Side-chain replacements in a nanobody against a Bacillus methyltransferase

Target, methylated-DNA--protein-cysteine methyltransferase from Bacillus: MGFYIEMTSPFGQAYIVEENNHITHLLFEKEELKQLQQDGLELRPAETELLKEAKRQLEEYFQGERKTFTLPLRQDGTPFQKKVWEALQSIPYGESRSYLDIACAVGNPKAVRAIGQANKRNALPILIPCHRVIGKNRSLTGYSGNETDKKAVLLDIENIAYKGK

Starting nanobody (numbered sequentially, not by an antibody scheme): QVQLQESGGGLVQPGGSLRLSCAASGTTISDNFLGWYRQAPGKERELVASITKRGITYYAESVEGRFTISRDNVKNTLYLQMNSLKPEDTAMYYCRDYNANSWGQGTQVTVSS

Co-folded model of the target and the binder:
Amino acid sequence: MGFYIEMTSPFGQAYIVEENNHITHLLFEKEELKQLQQDGLELRPAETELLKEAKRQLEEYFQGERKTFTLPLRQDGTPFQKKVWEALQSIPYGESRSYLDIACAVGNPKAVRAIGQANKRNALPILIPCHRVIGKNRSLTGYSGNETDKKAVLLDIENIAYKGK
Amino acid sequence: QVQLQESGGGLVQPGGSLRLSCAASGTTISDNFLGWYRQAPGKERELVASITKRGITYYAESVEGRFTISRDNVKNTLYLQMNSLKPEDTAMYYCRDYNANSWGQGTQVTVSS
Repeated sequence: MGFYIEMTSPFGQAYIVEENNHITHLLFEKEELKQLQQDGLELRPAETELLKEAKRQLEEYFQGERKTFTLPLRQDGTPFQKKVWEALQSIPYGESRSYLDIACAVGNPKAVRAIGQANKRNALPILIPCHRVIGKNRSLTGYSGNETDKKAVLLDIENIAYKGK
Repeated sequence: QVQLQESGGGLVQPGGSLRLSCAASGTTISDNFLGWYRQAPGKERELVASITKRGITYYAESVEGRFTISRDNVKNTLYLQMNSLKPEDTAMYYCRDYNANSWGQGTQVTVSS
């Protein structure tokens, strides 16, 4: 049994998902929420104390007033993916790292592609700051669609420099 | 004391254009993260477009290619240029200043034949 709350965001309607007193997903498409239900997760809309707090913290982040999150997070993955997500959480607000920096932090400097895959599997964007990892040339070019635009917005909120914009 | 006042709404035929304005006071919009939202009767308020202080824009899929968000820092005014309007664009349009945690009162846009 899981619960979710909706919030308006600068990327459209967002959905915050809780399971077993942990935040497990932050979604920006209703289709993603439906996919969780189709995959067998029983989800109900609810204003649990944890979901209200998560919404409040995310609203404060978009207002420019919050730089760190204090929420219980849970995300299933391989031991390597969890190491990557832990390393992402160590990147301070307003700073960036390269994929190589993260690969070194997790003890495998040759794992750059695997870092990228772990970032793509991150179900908790913003809360686990995959947007703070920027490519070798610090460029966002070569990607299209909403994900590049969202990353650029988040980088601007945090005053993080990147090439291209 | 932050005040956001929308204007420029009205009745327009499908395929037409409108430009919405949001005049700001009590805040300097050049420093702020801003957006336009809309709400149709019986529906939830939804994002239309946002613009960061450095000019990075984000658009809802339903309006991309038709609408343009911009601002004039001299006039302290946020704009939404709406082209190729459709009946689905009928809504009350609100301006949002995220940094000031403020909304405007809204301006009505009605697209009908």

Nothing here was measured: all structures and all effects on binding are computed predictions.

Trial 1. Thr52Gln in CDR2 and Asn101His in CDR3 together rank far lower than the starting design, which remains the parent. In the parent, Thr52 lies against Val153 and Asp156 on a target helix and hydrogen-bonds to the aspartate, while Asn101 bonds to target Gln63. The variant cannot be docked reliably, and either larger side chain could be responsible.

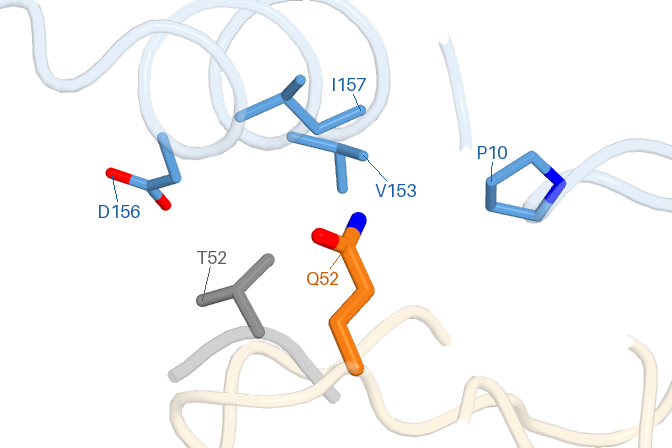
Thr52Gln near target Val153 and Asp156, with the old side chain in gray, the new one in orange and target residues in blue. Each close-up shows one of several predicted models, with close polar atoms joined by dashes; the discussion ignores those that don't recur across predictions.

Trial 2. Thr52His alone is strongly disfavored by the calculation and is dropped. Again no dependable binding mode emerges. Threonine offers a methyl group and a hydroxyl in very little space, suiting the adjacent target Val153 and Asp156; an imidazole ring is probably too bulky there.

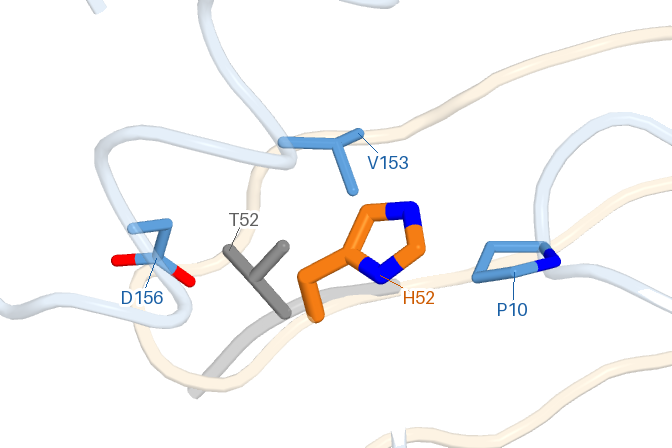
Thr52His beside target Pro10, Val153 and Asp156.

Trial 3. With Asn101Gly, predicted affinity decreases sharply, and the parent is kept. Glycine has no amide to pair with target Gln63, and it makes the backbone more flexible. Either effect might contribute, but the modelled complex is too uncertain to distinguish them.

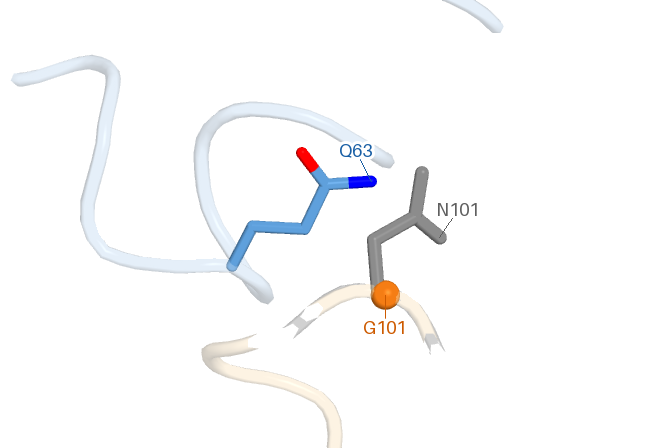
Asn101Gly overlaid on the parent's pose, with target Gln63.

Trial 4. Phe33Ile, in CDR1, ranks lower and is discarded. The phenyl ring covers a nonpolar patch of target Pro10, Val153 and Ile157, whereas isoleucine misses Val153. Binder Leu47 also leaves target Pro10, binder Tyr98 leaves target Phe62, and binder Asn101 loses its hydrogen bond. Gains elsewhere, including a salt bridge from binder Glu44 to target Lys30, apparently do not compensate.

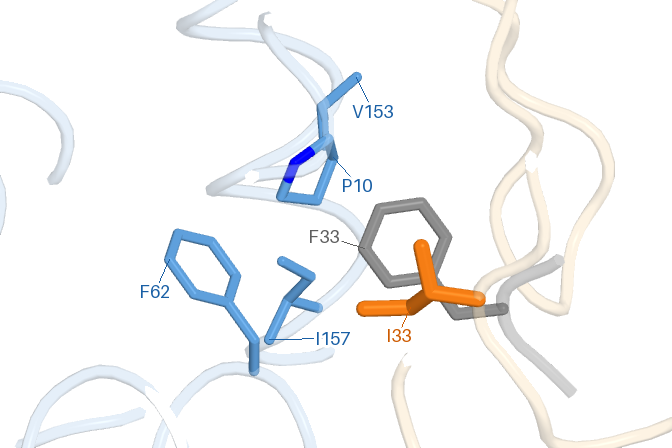
Phe33Ile among target Pro10, Phe62, Val153 and Ile157.

Trial 5. Combining Tyr58Gly in CDR2 with Tyr98His in CDR3 ranks far lower, so neither is kept. In the parent, Tyr58 rests against target Phe11, Asn146, Asp149 and Lys150, hydrogen-bonding to Asn146 and the Phe11 backbone. Tyr98 covers target Pro10 and Phe62. Removing one ring and shrinking the other plausibly costs much buried surface, but no trustworthy structure shows this.

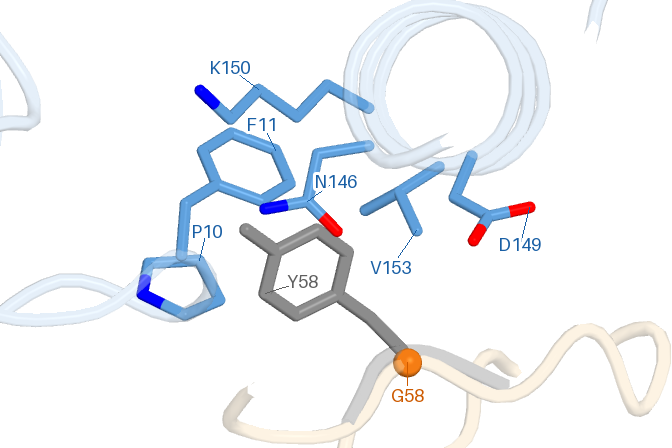
Tyr58Gly overlaid on the parent's pose, near target Phe11, Asn146, Asp149 and Lys150.

Trial 6. For Tyr98Phe, predicted affinity decreases, and tyrosine stays. Phenylalanine keeps target Pro10 and picks up Ser9 but no longer meets Phe62, and the bond between binder Asn101 and target Gln63 disappears. Tyr98 shows no hydrogen bond to the target, so the cost may come from shorter reach or a shifted ring.

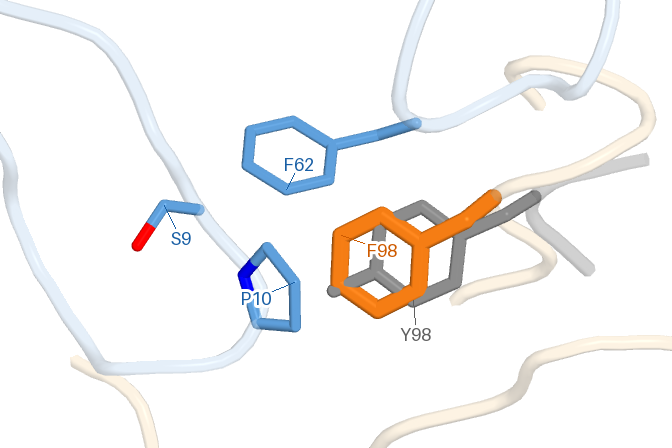
Tyr98Phe with target Ser9, Pro10 and Phe62.

Trial 7. Ile56His, in CDR2, is favored by the calculation and becomes the parent. Isoleucine touches target Ala152 and Lys165; histidine keeps Ala152, gives up Lys165, and both contacts and hydrogen-bonds to Asp149. A donor probably suits this acidic helix face better than a hydrocarbon does. Elsewhere, binder Tyr37 gains contact with target Thr8, while binder Ser50 loses its bond to the target Pro10 backbone.

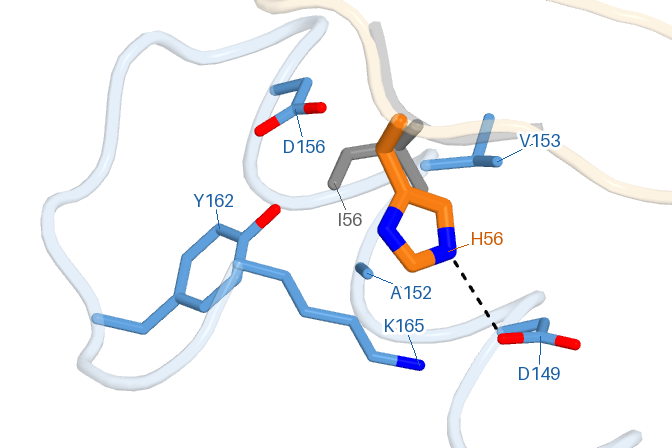
Ile56His near target Asp149, Ala152 and Lys165.

Trial 8. The pair Lys53Arg (CDR2) and Tyr98Leu is heavily disfavored, leaving the His56 parent in place. In the parent, Lys53 hydrogen-bonds to target Asn159 and Tyr98 lies on target Pro10 and Phe62. Arginine keeps the charge but changes the donor geometry, and leaving a leucine in place of the ring reduces the packing surface. The variant has no credible pose, and the two effects cannot be separated.

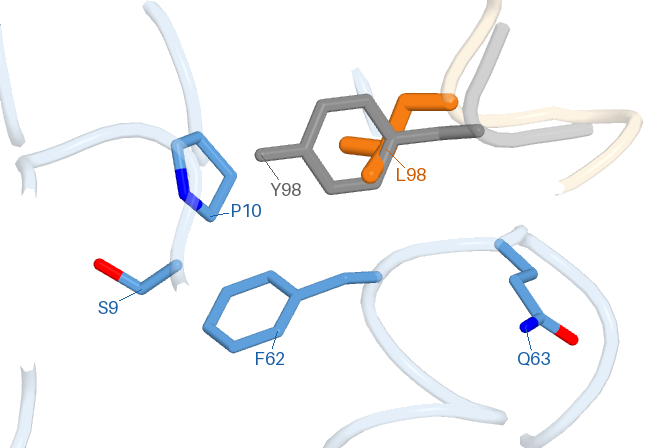
Tyr98Leu with target Ser9, Pro10, Phe62 and Gln63.

Trial 9. With Tyr98Trp, predicted affinity increases, and the replacement joins His56 in the parent. The indole retains target Pro10 and Phe62 and extends to Thr8, Ser9 and Gln63, and binder Ser50 recovers its bond to the Pro10 backbone. Together with the result for phenylalanine, this suggests that the site rewards a ring broad enough to span both target segments.

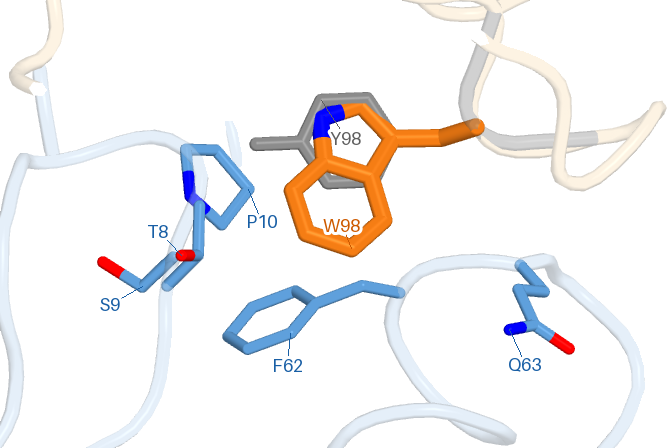
Tyr98Trp with target Thr8, Ser9, Pro10, Phe62 and Gln63.

Trial 10. Tyr59Gly (CDR2) with Arg96Leu (CDR3) ranks about level with the parent and is not adopted. Tyr59 only grazes target Asn146, as Arg96 does target Gln63, and neither new residue makes a lasting contact. Both positions appear peripheral to the interface.

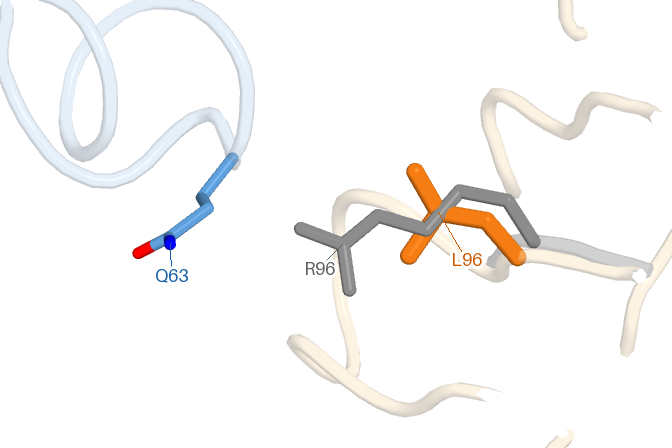
Arg96Leu near target Gln63.

Trial 11. Asp31Arg (CDR1) with His56Thr ranks higher, and both pass into the parent. Threonine stays against target Ala152 and trades histidine's bond to Asp149 for bonds to target Asp156 and Tyr162, as a hydroxyl that can both donate and accept is able to do. Binder position 31 makes no persistent target contact with either residue. The contacts therefore point to Thr56, but neither replacement is tested alone, and the charge reversal could also contribute.

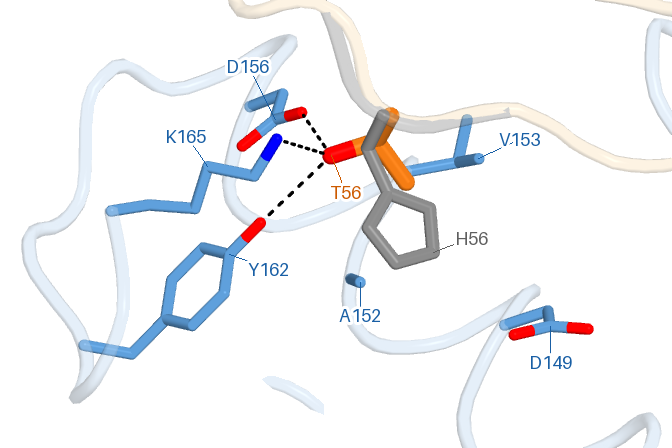
His56Thr among target Asp149, Ala152, Asp156 and Tyr162.

Trial 12. The calculation disfavors Arg54His with Tyr58Val, both in CDR2, and the parent stands. Arg54 forms a salt bridge with target Asp156, bonds to the target backbone at Leu155 and Ile160, and also engages Asn159 and Lys165. The shorter, mostly neutral histidine merely touches Asp156. Valine keeps target Phe11 and Asp149 but loses Lys150 and the bond to Asn146. Either loss could account for the result.

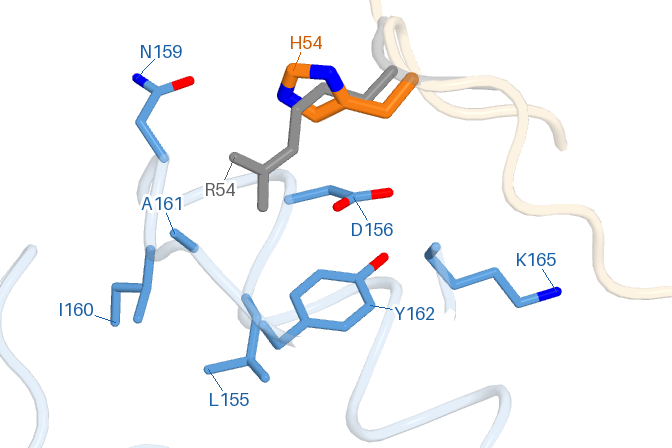
Arg54His near target Leu155, Asp156, Asn159, Ile160 and Lys165.

Trial 13. Ser50Asp, in CDR2, ranks lower and is set aside. Serine hydrogen-bonds to the backbone of target Pro10, whereas aspartate only rests against that residue. Proline's backbone offers just a carbonyl acceptor, so a carboxylate, with no hydrogen to donate, is probably a poor partner.

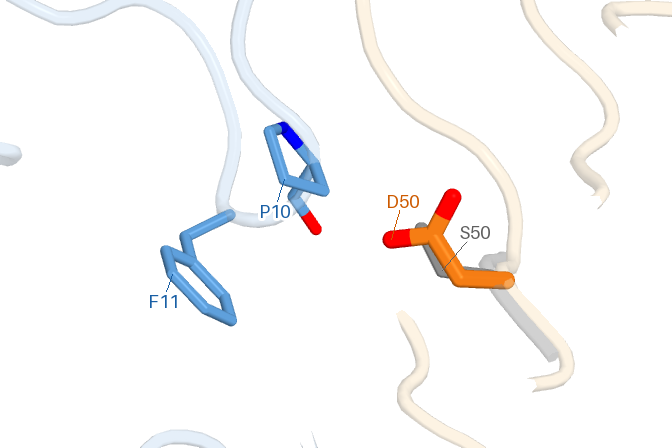
Ser50Asp beside target Pro10 and Phe11.

Trial 14. With Tyr58Trp, predicted affinity decreases steeply, and tyrosine is retained. Tryptophan touches the same target residues, Phe11, Asn146, Asp149 and Lys150, but lacks the hydrogen bond to Asn146. Binder Trp103 also loses contact with target Thr8. The larger ring may fit awkwardly, although these modest contact changes do not fully explain so large a drop.

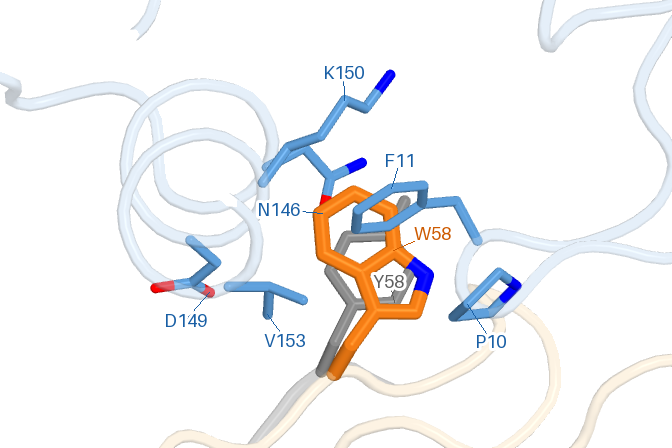
Tyr58Trp among target Phe11, Asn146, Asp149 and Lys150.

Trial 15. Tyr58Arg is disfavored by the calculation and is not carried forward. Arginine preserves the hydrogen bond to target Asn146 and contacts Phe11, Asp149, Lys150 and Val153. However, binder Leu47 and Ser50 lose their contact and bond, respectively, with target Pro10, and binder Thr56 leaves target Ala152. The Asn146 bond alone thus seems insufficient; tyrosine's shape probably helps to seat its neighbors.

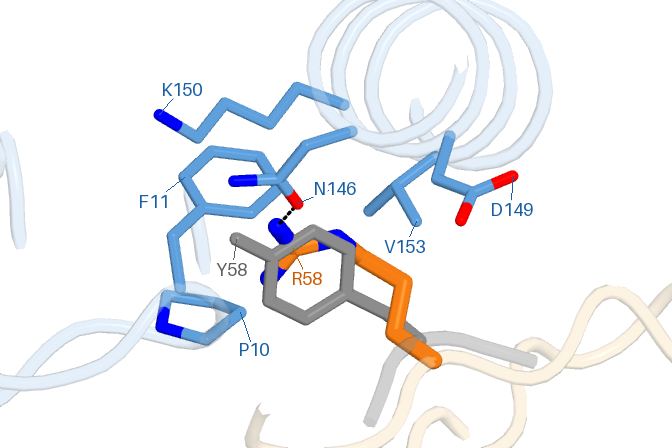
Tyr58Arg with target Phe11, Asn146, Asp149, Lys150 and Val153.

Trial 16. Thr56Ile with Tyr58Phe ranks lower, and the parent is unchanged. Each replacement removes a hydroxyl. Isoleucine lies against target Ala152, Val153 and Asp156 without the bonds to Asp156 and Tyr162, while phenylalanine keeps tyrosine's packing without the bond to target Asn146. Binder Arg54 gains a backbone bond to target Asp156 but loses its Asn159 contact and its bonds to Ile160 and Lys165. Packing seems not to substitute for these polar links, though each replacement's share is unknown.

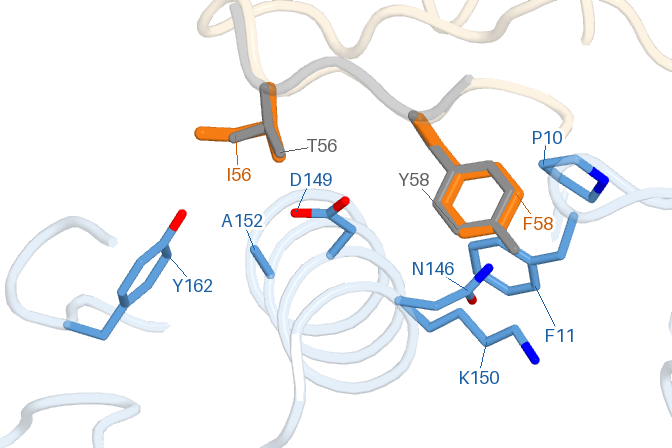
Thr56Ile and Tyr58Phe near target Phe11, Asn146, Ala152 and Tyr162.

The best design is the one from trial 11, differing from the start by Asp31Arg, Ile56Thr and Tyr98Trp. It ranks far higher than the start, and its interface is predicted with confidence.

Final sequence: QVQLQESGGGLVQPGGSLRLSCAASGTTISRNFLGWYRQAPGKERELVASITKRGTTYYAESVEGRFTISRDNVKNTLYLQMNSLKPEDTAMYYCRDWNANSWGQGTQVTVSS

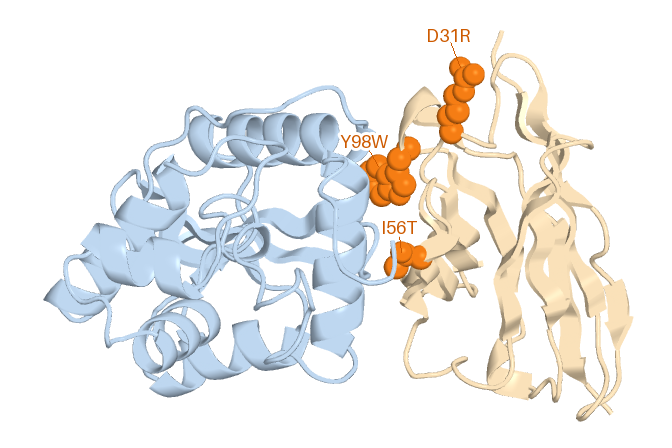
The final complex, with the target in pale blue, the binder in pale orange and side chains that differ from the start as orange spheres.

The predictions favor a binder that surrounds target Pro10 with rings and presents hydrogen-bonding groups to the helix bearing target Asp149 and Asp156. Around the proline, they prefer phenylalanine at binder position 33, tryptophan at 98 reaching to target Phe62, and a small donor, serine, at 50. Along the helix, they prefer compact threonine at binder position 52 and tyrosine at 58, which supplies both a well-fitting ring and a bond to target Asn146. Binder position 56 does better with a polar side chain, and best with threonine, tested alongside Arg31. Binder Asn101 is worth keeping opposite target Gln63, as probably is binder Arg54 opposite target Asp156, while binder positions 59 and 96 appear tolerant.

The calculations argue against extra bulk at binder positions 52 and 58, smaller side chains at 33 and 98, an acid at 50, glycine at 101, and removing the hydroxyls at 56 and 58 together.